Mutating a nanobody against a bacterial VOC domain-containing protein

The target is a bacterial VOC domain-containing protein: MIHHVQIACPEGAEDRMRAFYTGVLGWHELPKPPLLAARGGCWFAVPGGGELHVGVESDFRAARKAHPAFVVDIDAVGSALIQAGSPVRWADPAEIPGRGRFHTDDPVGNRLEFLEAER

The starting nanobody, numbered sequentially along its chain: QVQLQESGGGLVQPGGSLRLSCAASGFSIANSRMSWVRQAPGEGREWVSSIRPFGGYKYYADSVKGRFTIARDNVKNTLYLLMDSLKSDDTAVYYCAKKKASLTRPSGPDYWGQGTQVTVSS

The two are predicted to dock like this:
């Protein structure tokens, strides 16, 4: 069981991250402990459990391949992303038989993967 | 109110074929993730096949791939499972299931029918 995943954003991008993770995906923002809150960034509850932590990185560059993957209702999330103008890149169904999945990018270019629950 | 009613089960010889139907009411089957799930006596529920809304991608468990076909008729609002080359291991109650759409619940409550018995006798 993973407690949380850490990703990064540039300084000043926190409100764009909130607009995406809360405004588009519907994830609730979590309070940061006071000493950590002074560093910027934002934390979100992941549907089904766990947390996504967004930290500020002064020389931020999105990873080209490394990304977190989340179990979601991919049809609902995919539709919300399309309506918000985000890419939805469906994976070839033959790659993981029985599980639909797709990739997207958050507002600062972090790659994300979403896949449906296992049966 | 969402309702699912399965039919078409019965007794069949190994190697035989059946077509299961699931009549849906209270929602449009075209807009929903639909699944077939089976339960053999004394076992848990086993996912069999799913069909996605729009686009119609179809998914199958390895145990039934190549033998079973999921399909839907959006005009009749009915889901089908076409079962060929049946084996004794396919004996189970077969349930039609609907996924409840949710941004924040990856495995939201599914609605289930009452099931239809399929028995493959040796």
């Amino acid at each position: 069981m993973i407690h949380h995943v850490q990703i990064a954003c540039p300084e000043g991008a926190e409100d764009r991250m909130r607009a995406f993770y809360t405004g588009v995906l519907g994830w609730h923002e979590l309070p940061k402990p006071p000493l950590l809150a002074a560093r910027g960034g934002c934390w979100f509850a992941v549907p089904g459990g766990g947390e996504l932590h967004v930290g500020v990185e002064s020389d931020f560059r999105a990873a080209r391949k490394a990304h977190p993957a989340f179990v979601v209702d991919i049809d609902a999330v995919g539709s919300a992303l399309i309506q918000a103008g985000s890419p939805v890149r469906w994976a070839d169904p033959a790659e993981i038989p029985g599980r639909g999945r797709f990739h997207t990018d958050d507002p600062v270019g972090n790659r994300l993967e979403f896949l449906e629950a296992e049966r | 109110q969402v309702q699912l009613q399965e039919s078409g089960g019965g007794l069949v010889q190994p190697g035989g074929s059946l077509r299961l139907s699931c009549a849906a009411s209270g929602f449009s089957i075209a807009n929903s993730r639909m699944s077939w799930v089976r339960q053999a006596p004394g076992e848990g529920r086993e996912w069999v096949s799913s069909i996605r809304p729009f686009g119609g991608y179809k998914y199958y468990a390895d145990s039934v791939k190549g033998r079973f076909t999921i399909a839907r008729d959006n005009v009749k609002n009915t889901l089908y499972l076409l079962m060929d080359s049946l084996k004794s291991d396919d004996t189970a109650v077969y349930y039609c299931a609907k996924k409840k759409a949710s941004l924040t619940r990856p495995s939201g409550p599914d609605y289930w029918g009452q099931g239809t018995q399929v028995t493959v006798s040796s």

All structures and binding outcomes here are computed; none is measured.

The first mutant carries S102H and T104M, and computed binding goes down relative to the starting nanobody. Both positions are in CDR3, where Ser102 hydrogen-bonds to target Asp73 through a backbone contact and Thr104 only grazes target Leu25, Gly26, Pro47 and Gly48. The mutant has no reliable modelled pose, so its contacts cannot explain the loss. The starting nanobody remains the template, the best design so far and the one that receives the next mutations.

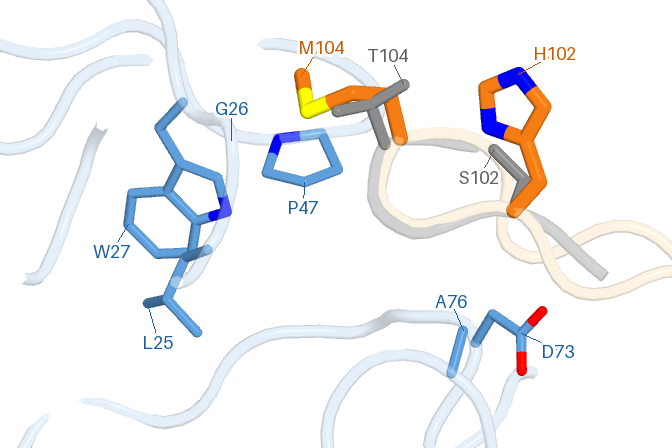
S102H and T104M near target Leu25, Gly26, Pro47 and Asp73, with old side chains in gray, new ones in orange and target residues in blue. Throughout, dashed lines are the polar contacts of just the one model drawn; the text counts only contacts that most of the models share.

With K100R and L103W, the modelled interaction gets weaker. In the template's CDR3, Lys100 hardly reaches target Asp73, while Leu103 rests against Ala76 and Val77 on a target helix. An indole may be too bulky for that small hydrophobic patch, but the new pose is uncertain and the mutations are not tested separately.

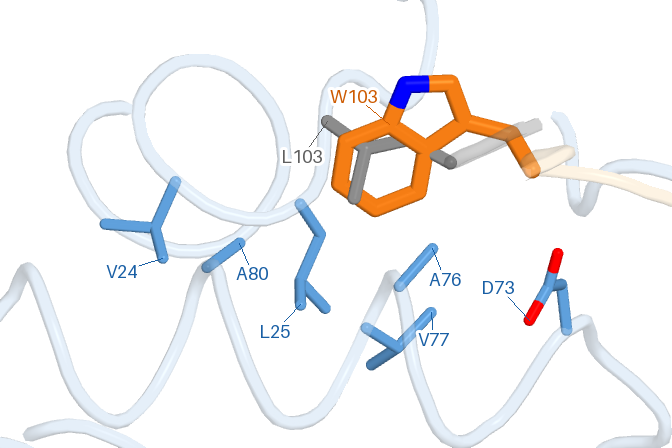
L103W beside target Leu25, Ala76, Val77 and Ala80.

Combining S50Q, P53R and L103W sends computed binding sharply down. In the template's CDR2, Ser50 lightly touches target Arg119 and Pro53 lies against target Asp75. The mutant cannot be placed with confidence. It shares L103W with the previous one, so the steeper drop may reflect an added cost of longer side chains in CDR2 or of losing proline's rigidity.

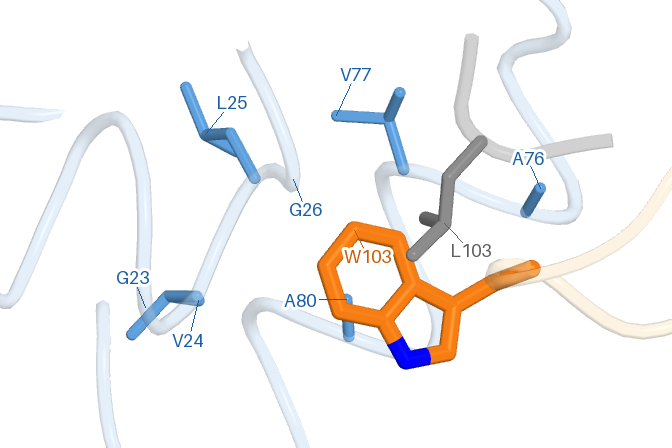
L103W among target Val24, Leu25, Gly26, Ala76 and Val77.

R33H, R52Y and Y57Q together weaken the modelled interaction. The template's Arg33, in CDR1, forms a salt bridge with target Glu116. In CDR2, Arg52 pairs with target Asp75 and lies along target Ile74 and Trp90, while Tyr57 meets target Pro93. Removing positive charge opposite acidic residues is a plausible cost, though without a dependable pose no single mutation can be blamed.

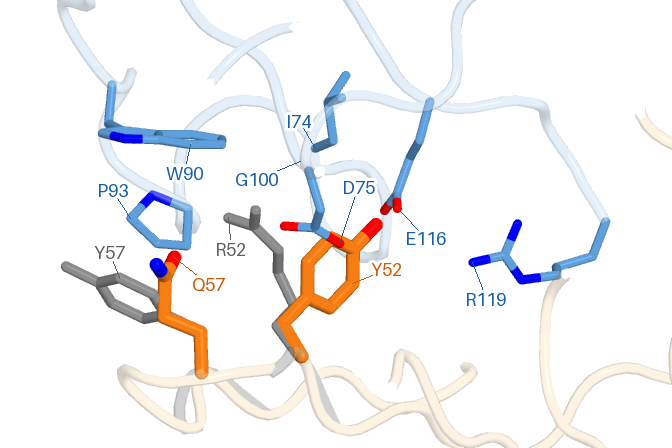
R52Y and Y57Q, laid onto the template's pose, near target Ile74, Asp75, Trp90 and Pro93.

L103R alone lowers computed binding. It puts a long, charged side chain where the binder's leucine covers target Ala76 and Val77. Where the arginine ends up is unresolved, but this isolated change suggests that the patch prefers a nonpolar partner.

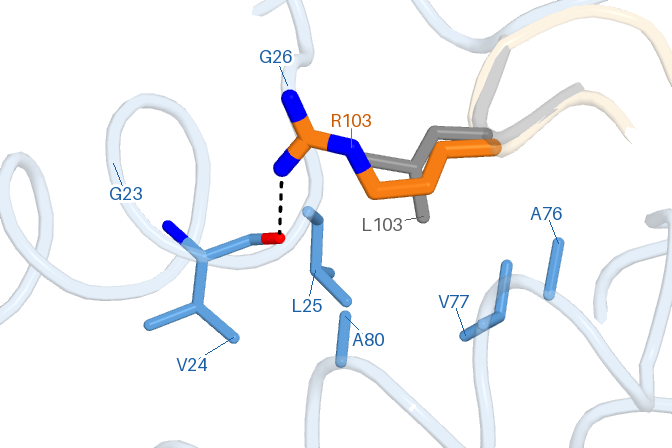
L103R beside target Leu25, Ala76, Val77 and Ala80.

The next mutant has R52K, P53K and S102T, and its modelled interaction is weaker. The replaced binder residues all meet the target stretch from Asp73 to Asp75, and no trustworthy pose shows what their replacements do. Lysine keeps the charge at binder position 52 but lacks the flat guanidinium group, which may be better suited to pairing with target Asp75 beside Trp90.

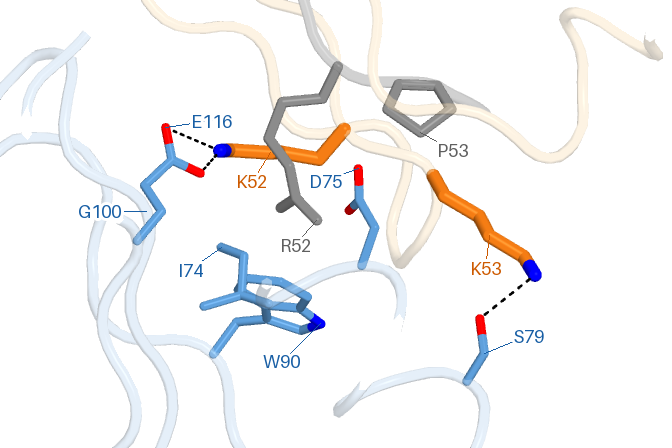
R52K and P53K near target Ile74, Asp75, Trp90 and Glu116.

Under R33S, K99N and S102H, computed binding falls a long way. In the template, Arg33 pairs with target Glu116, and the CDR3 residues Lys99 and Ser102 both contact target Asp73. The mutant's placement is unreliable. Shortening and neutralizing binder Lys99 next to an acidic loop could be costly, but its effect cannot be separated from the others.

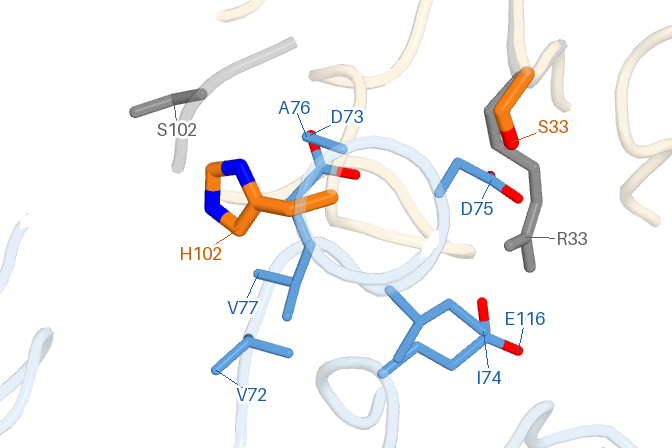
R33S and S102H, laid onto the template's pose, near target Asp73, Asp75 and Glu116.

R52I with S102N makes the modelled interaction weaker. Isoleucine offers hydrophobic surface but cannot reproduce the salt bridge from binder Arg52 to target Asp75, which may account for some of the loss. The pose is too uncertain to tell whether binder Asn102 keeps the backbone hydrogen bond to target Asp73.

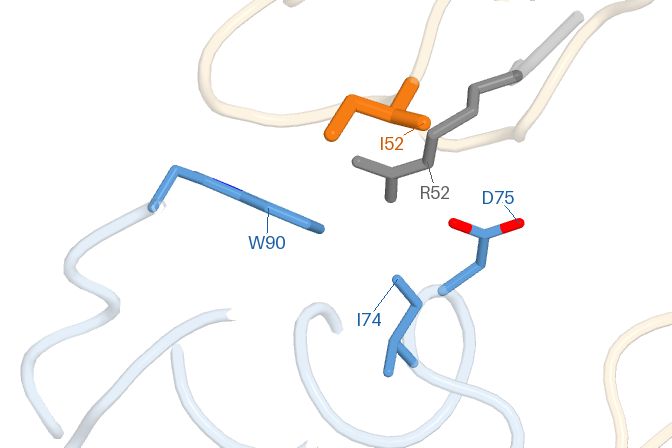
R52I beside target Ile74, Asp75 and Trp90.

For R52Y with R105L, computed binding goes down. Arg105, in the template's CDR3, only brushes target Asp73, whereas Arg52 is closely engaged with target Ile74, Asp75 and Trp90. That makes R52Y the likelier cause, an inference from the old contacts alone because the new ones are undetermined.

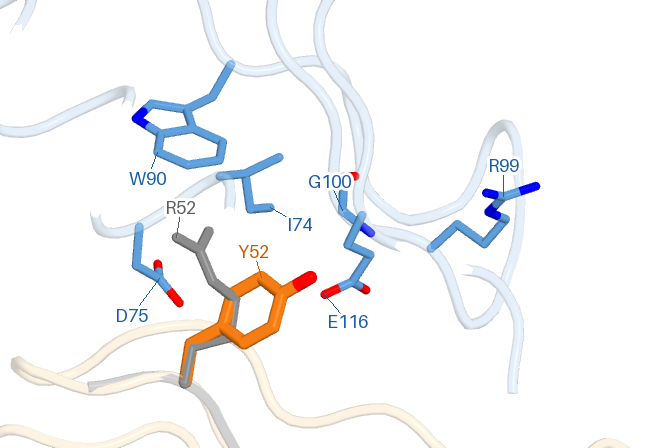
R52Y, laid onto the template's pose, near target Ile74, Asp75, Trp90 and Glu116.

Y57F, K99R and S102R give a weaker modelled interaction. The binder loses a hydroxyl from the ring that meets target Pro93, and gains arginines at positions that contact target Asp73. Extra positive charge near that aspartate is evidently not enough in this combination. Crowding is possible, but there is no credible pose to check.

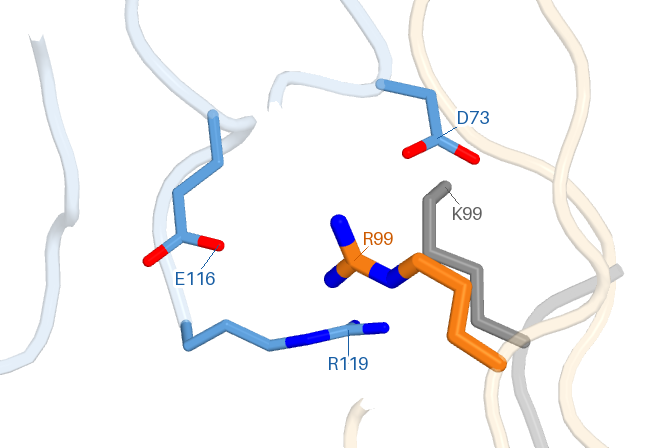
K99R near target Asp73, Glu116 and Arg119.

With R52K and S102K, computed binding drops steeply. Neither lysine can be located reliably, so the fate of the old bonds to target Asp75 and Asp73 is unknown. Every mutant that replaces binder Arg52 has lost ground, even with the charge preserved, which suggests that arginine's shape matters, although it is never changed alone. The template is still the starting nanobody.

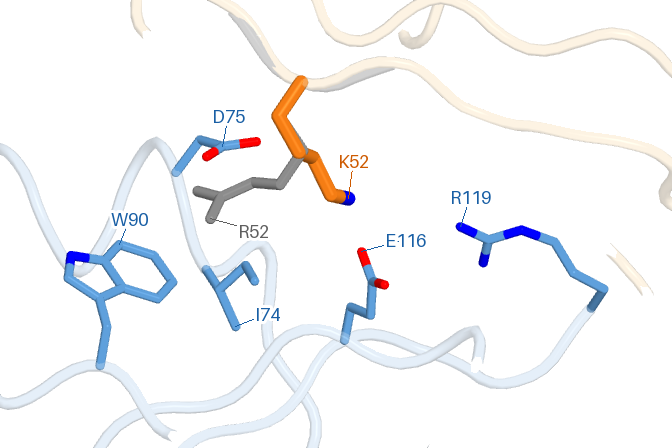
R52K, laid onto the template's pose, near target Ile74, Asp75, Trp90 and Glu116.

With F54M, G55N and A101N, computed binding goes up by a large margin, and this mutant becomes the template. In CDR2, Phe54 and Gly55 have no consistent target contact. Their replacements do: Met54 lies against target Asp75, Gly78, Ser79 and Trp90, and Asn55 also meets Trp90. A flexible methionine may follow the helix surface better than a rigid ring. In CDR3, Asn101 stays peripheral, like the alanine before it.

Elsewhere, binder Arg52 gains a salt bridge to target Glu116, binder Lys99 trades its packing against target Asp73 for a salt bridge to Asp75, and binder Leu103 exchanges target Ala76 for Leu25. The wider CDR2 footprint and new charge pairs plausibly explain the gain, with credit belonging to the mutations as a set.

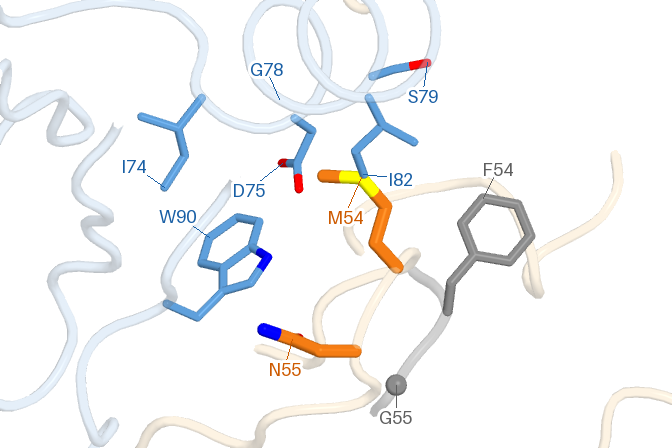
F54M and G55N, with the old binder laid onto the new pose, near target Asp75, Gly78, Ser79 and Trp90.

K100E by itself strengthens the modelled interaction and is carried forward. Lysine and glutamate at this CDR3 position both make only glancing contact with target Asp73. Binder Leu103 returns from target Leu25 to Ala76, and binder Pro106 loses its contact with target Gly48 and a backbone-to-backbone hydrogen bond with target Asp73. These contacts do not explain the improvement. The charge reversal might instead help settle a loop rich in basic residues.

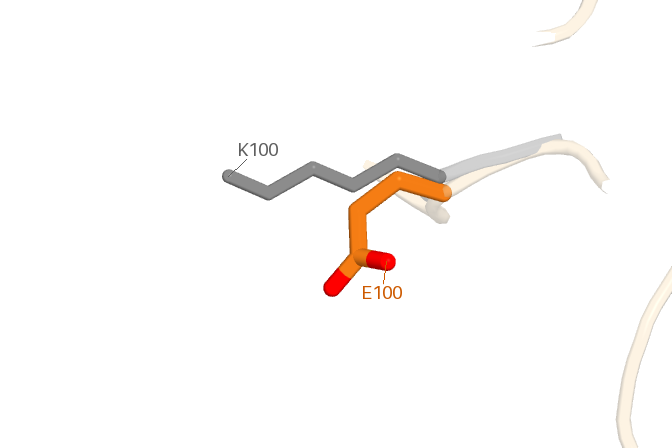
K100E, with no target residue close enough to be drawn.

Adding S102H, G108P and D110Y raises computed binding, giving a new template. All lie in CDR3. His102 keeps the backbone hydrogen bond to target Asp73. Pro108 now sits against that aspartate and Tyr110 just reaches target Arg119, where the old residues make no lasting contact. Binder Thr104 settles against target Gly26 and Pro47, binder Leu103 shifts from target Ala76 back to Leu25, and binder Tyr59 loses contact with target Arg99. Proline may stiffen the loop in a useful shape, though no mutation is isolated. S102H also appears in earlier losing mutants, so histidine is at least tolerated in this setting.

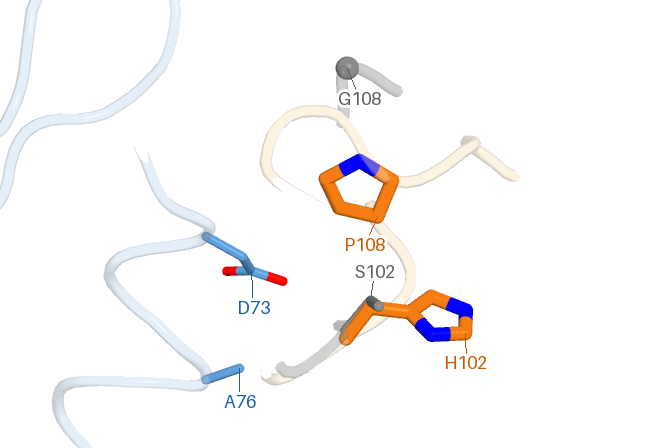
S102H and G108P beside target Asp73 and Ala76.

R33S and T104M make the modelled interaction stronger, and both are kept. Binder Arg33 lies against target Asp75 and pairs with Glu116, but also sits near the like-charged target Arg119; Ser33 only skims Asp75. Binder Met104 retains threonine's contacts with target Gly26 and Pro47 and extends to Trp27. Added hydrophobic contact and reduced repulsion may outweigh the lost salt bridge, especially as binder Arg52 now pairs with target Glu116. Each mutation belongs to an earlier losing mutant too, so its companions or the template probably matter.

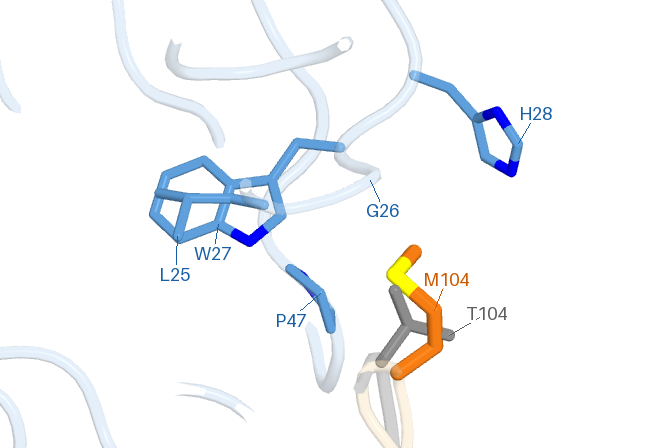
T104M near target Gly26, Trp27 and Pro47.

This last mutant is the best design overall, with a confidently modelled interface and predicted binding far stronger than at the start. It carries R33S, F54M, G55N, K100E, A101N, S102H, T104M, G108P and D110Y: QVQLQESGGGLVQPGGSLRLSCAASGFSIANSSMSWVRQAPGEGREWVSSIRPMNGYKYYADSVKGRFTIARDNVKNTLYLLMDSLKSDDTAVYYCAKKENHLMRPSPPYYWGQGTQVTVSS

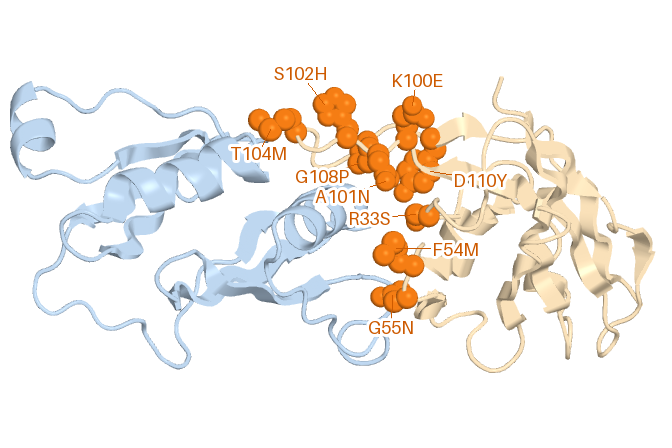
The final complex, with the target in pale blue, the binder in pale orange and side chains that differ from the start as orange spheres.

The predictions favor a binder that meets the target's acidic residues with well-placed positive charges: arginine at binder position 52 for target Asp75 and Glu116, and lysine at 99 for target Asp73 and Asp75. Around these they favor aromatic contacts, with binder Tyr57 on target Trp90 and Pro93, binder Tyr59 on target Pro93 and Gly98 to Gly100, and framework Trp47 on target Gly98 and Arg119. The compact binder residues Ser50 and Pro53 respectively hydrogen-bond to target Arg119 and rest on target Asp75. Binder Met54 and Asn55 arrive with the largest predicted gain, although they are not among the final model's main contacts.

In CDR3, the predictions favor medium-sized nonpolar side chains, with Leu103 on target Leu25 and Val77 and Met104 on target Gly26, Trp27 and Pro47. Binder Pro106 covers target Pro47, Gly48 and Val71, while binder Pro108 and the backbone hydrogen bond at position 102 engage target Asp73. Glutamate is preferred to lysine at binder position 100.

The predictions disfavor arginine at binder position 103. Less certainly, because the evidence comes from combined mutations, they also disfavor tryptophan there, replacing binder Arg52, Pro53 or Lys99, and adding lysine or arginine at 102 simply because the target nearby is acidic.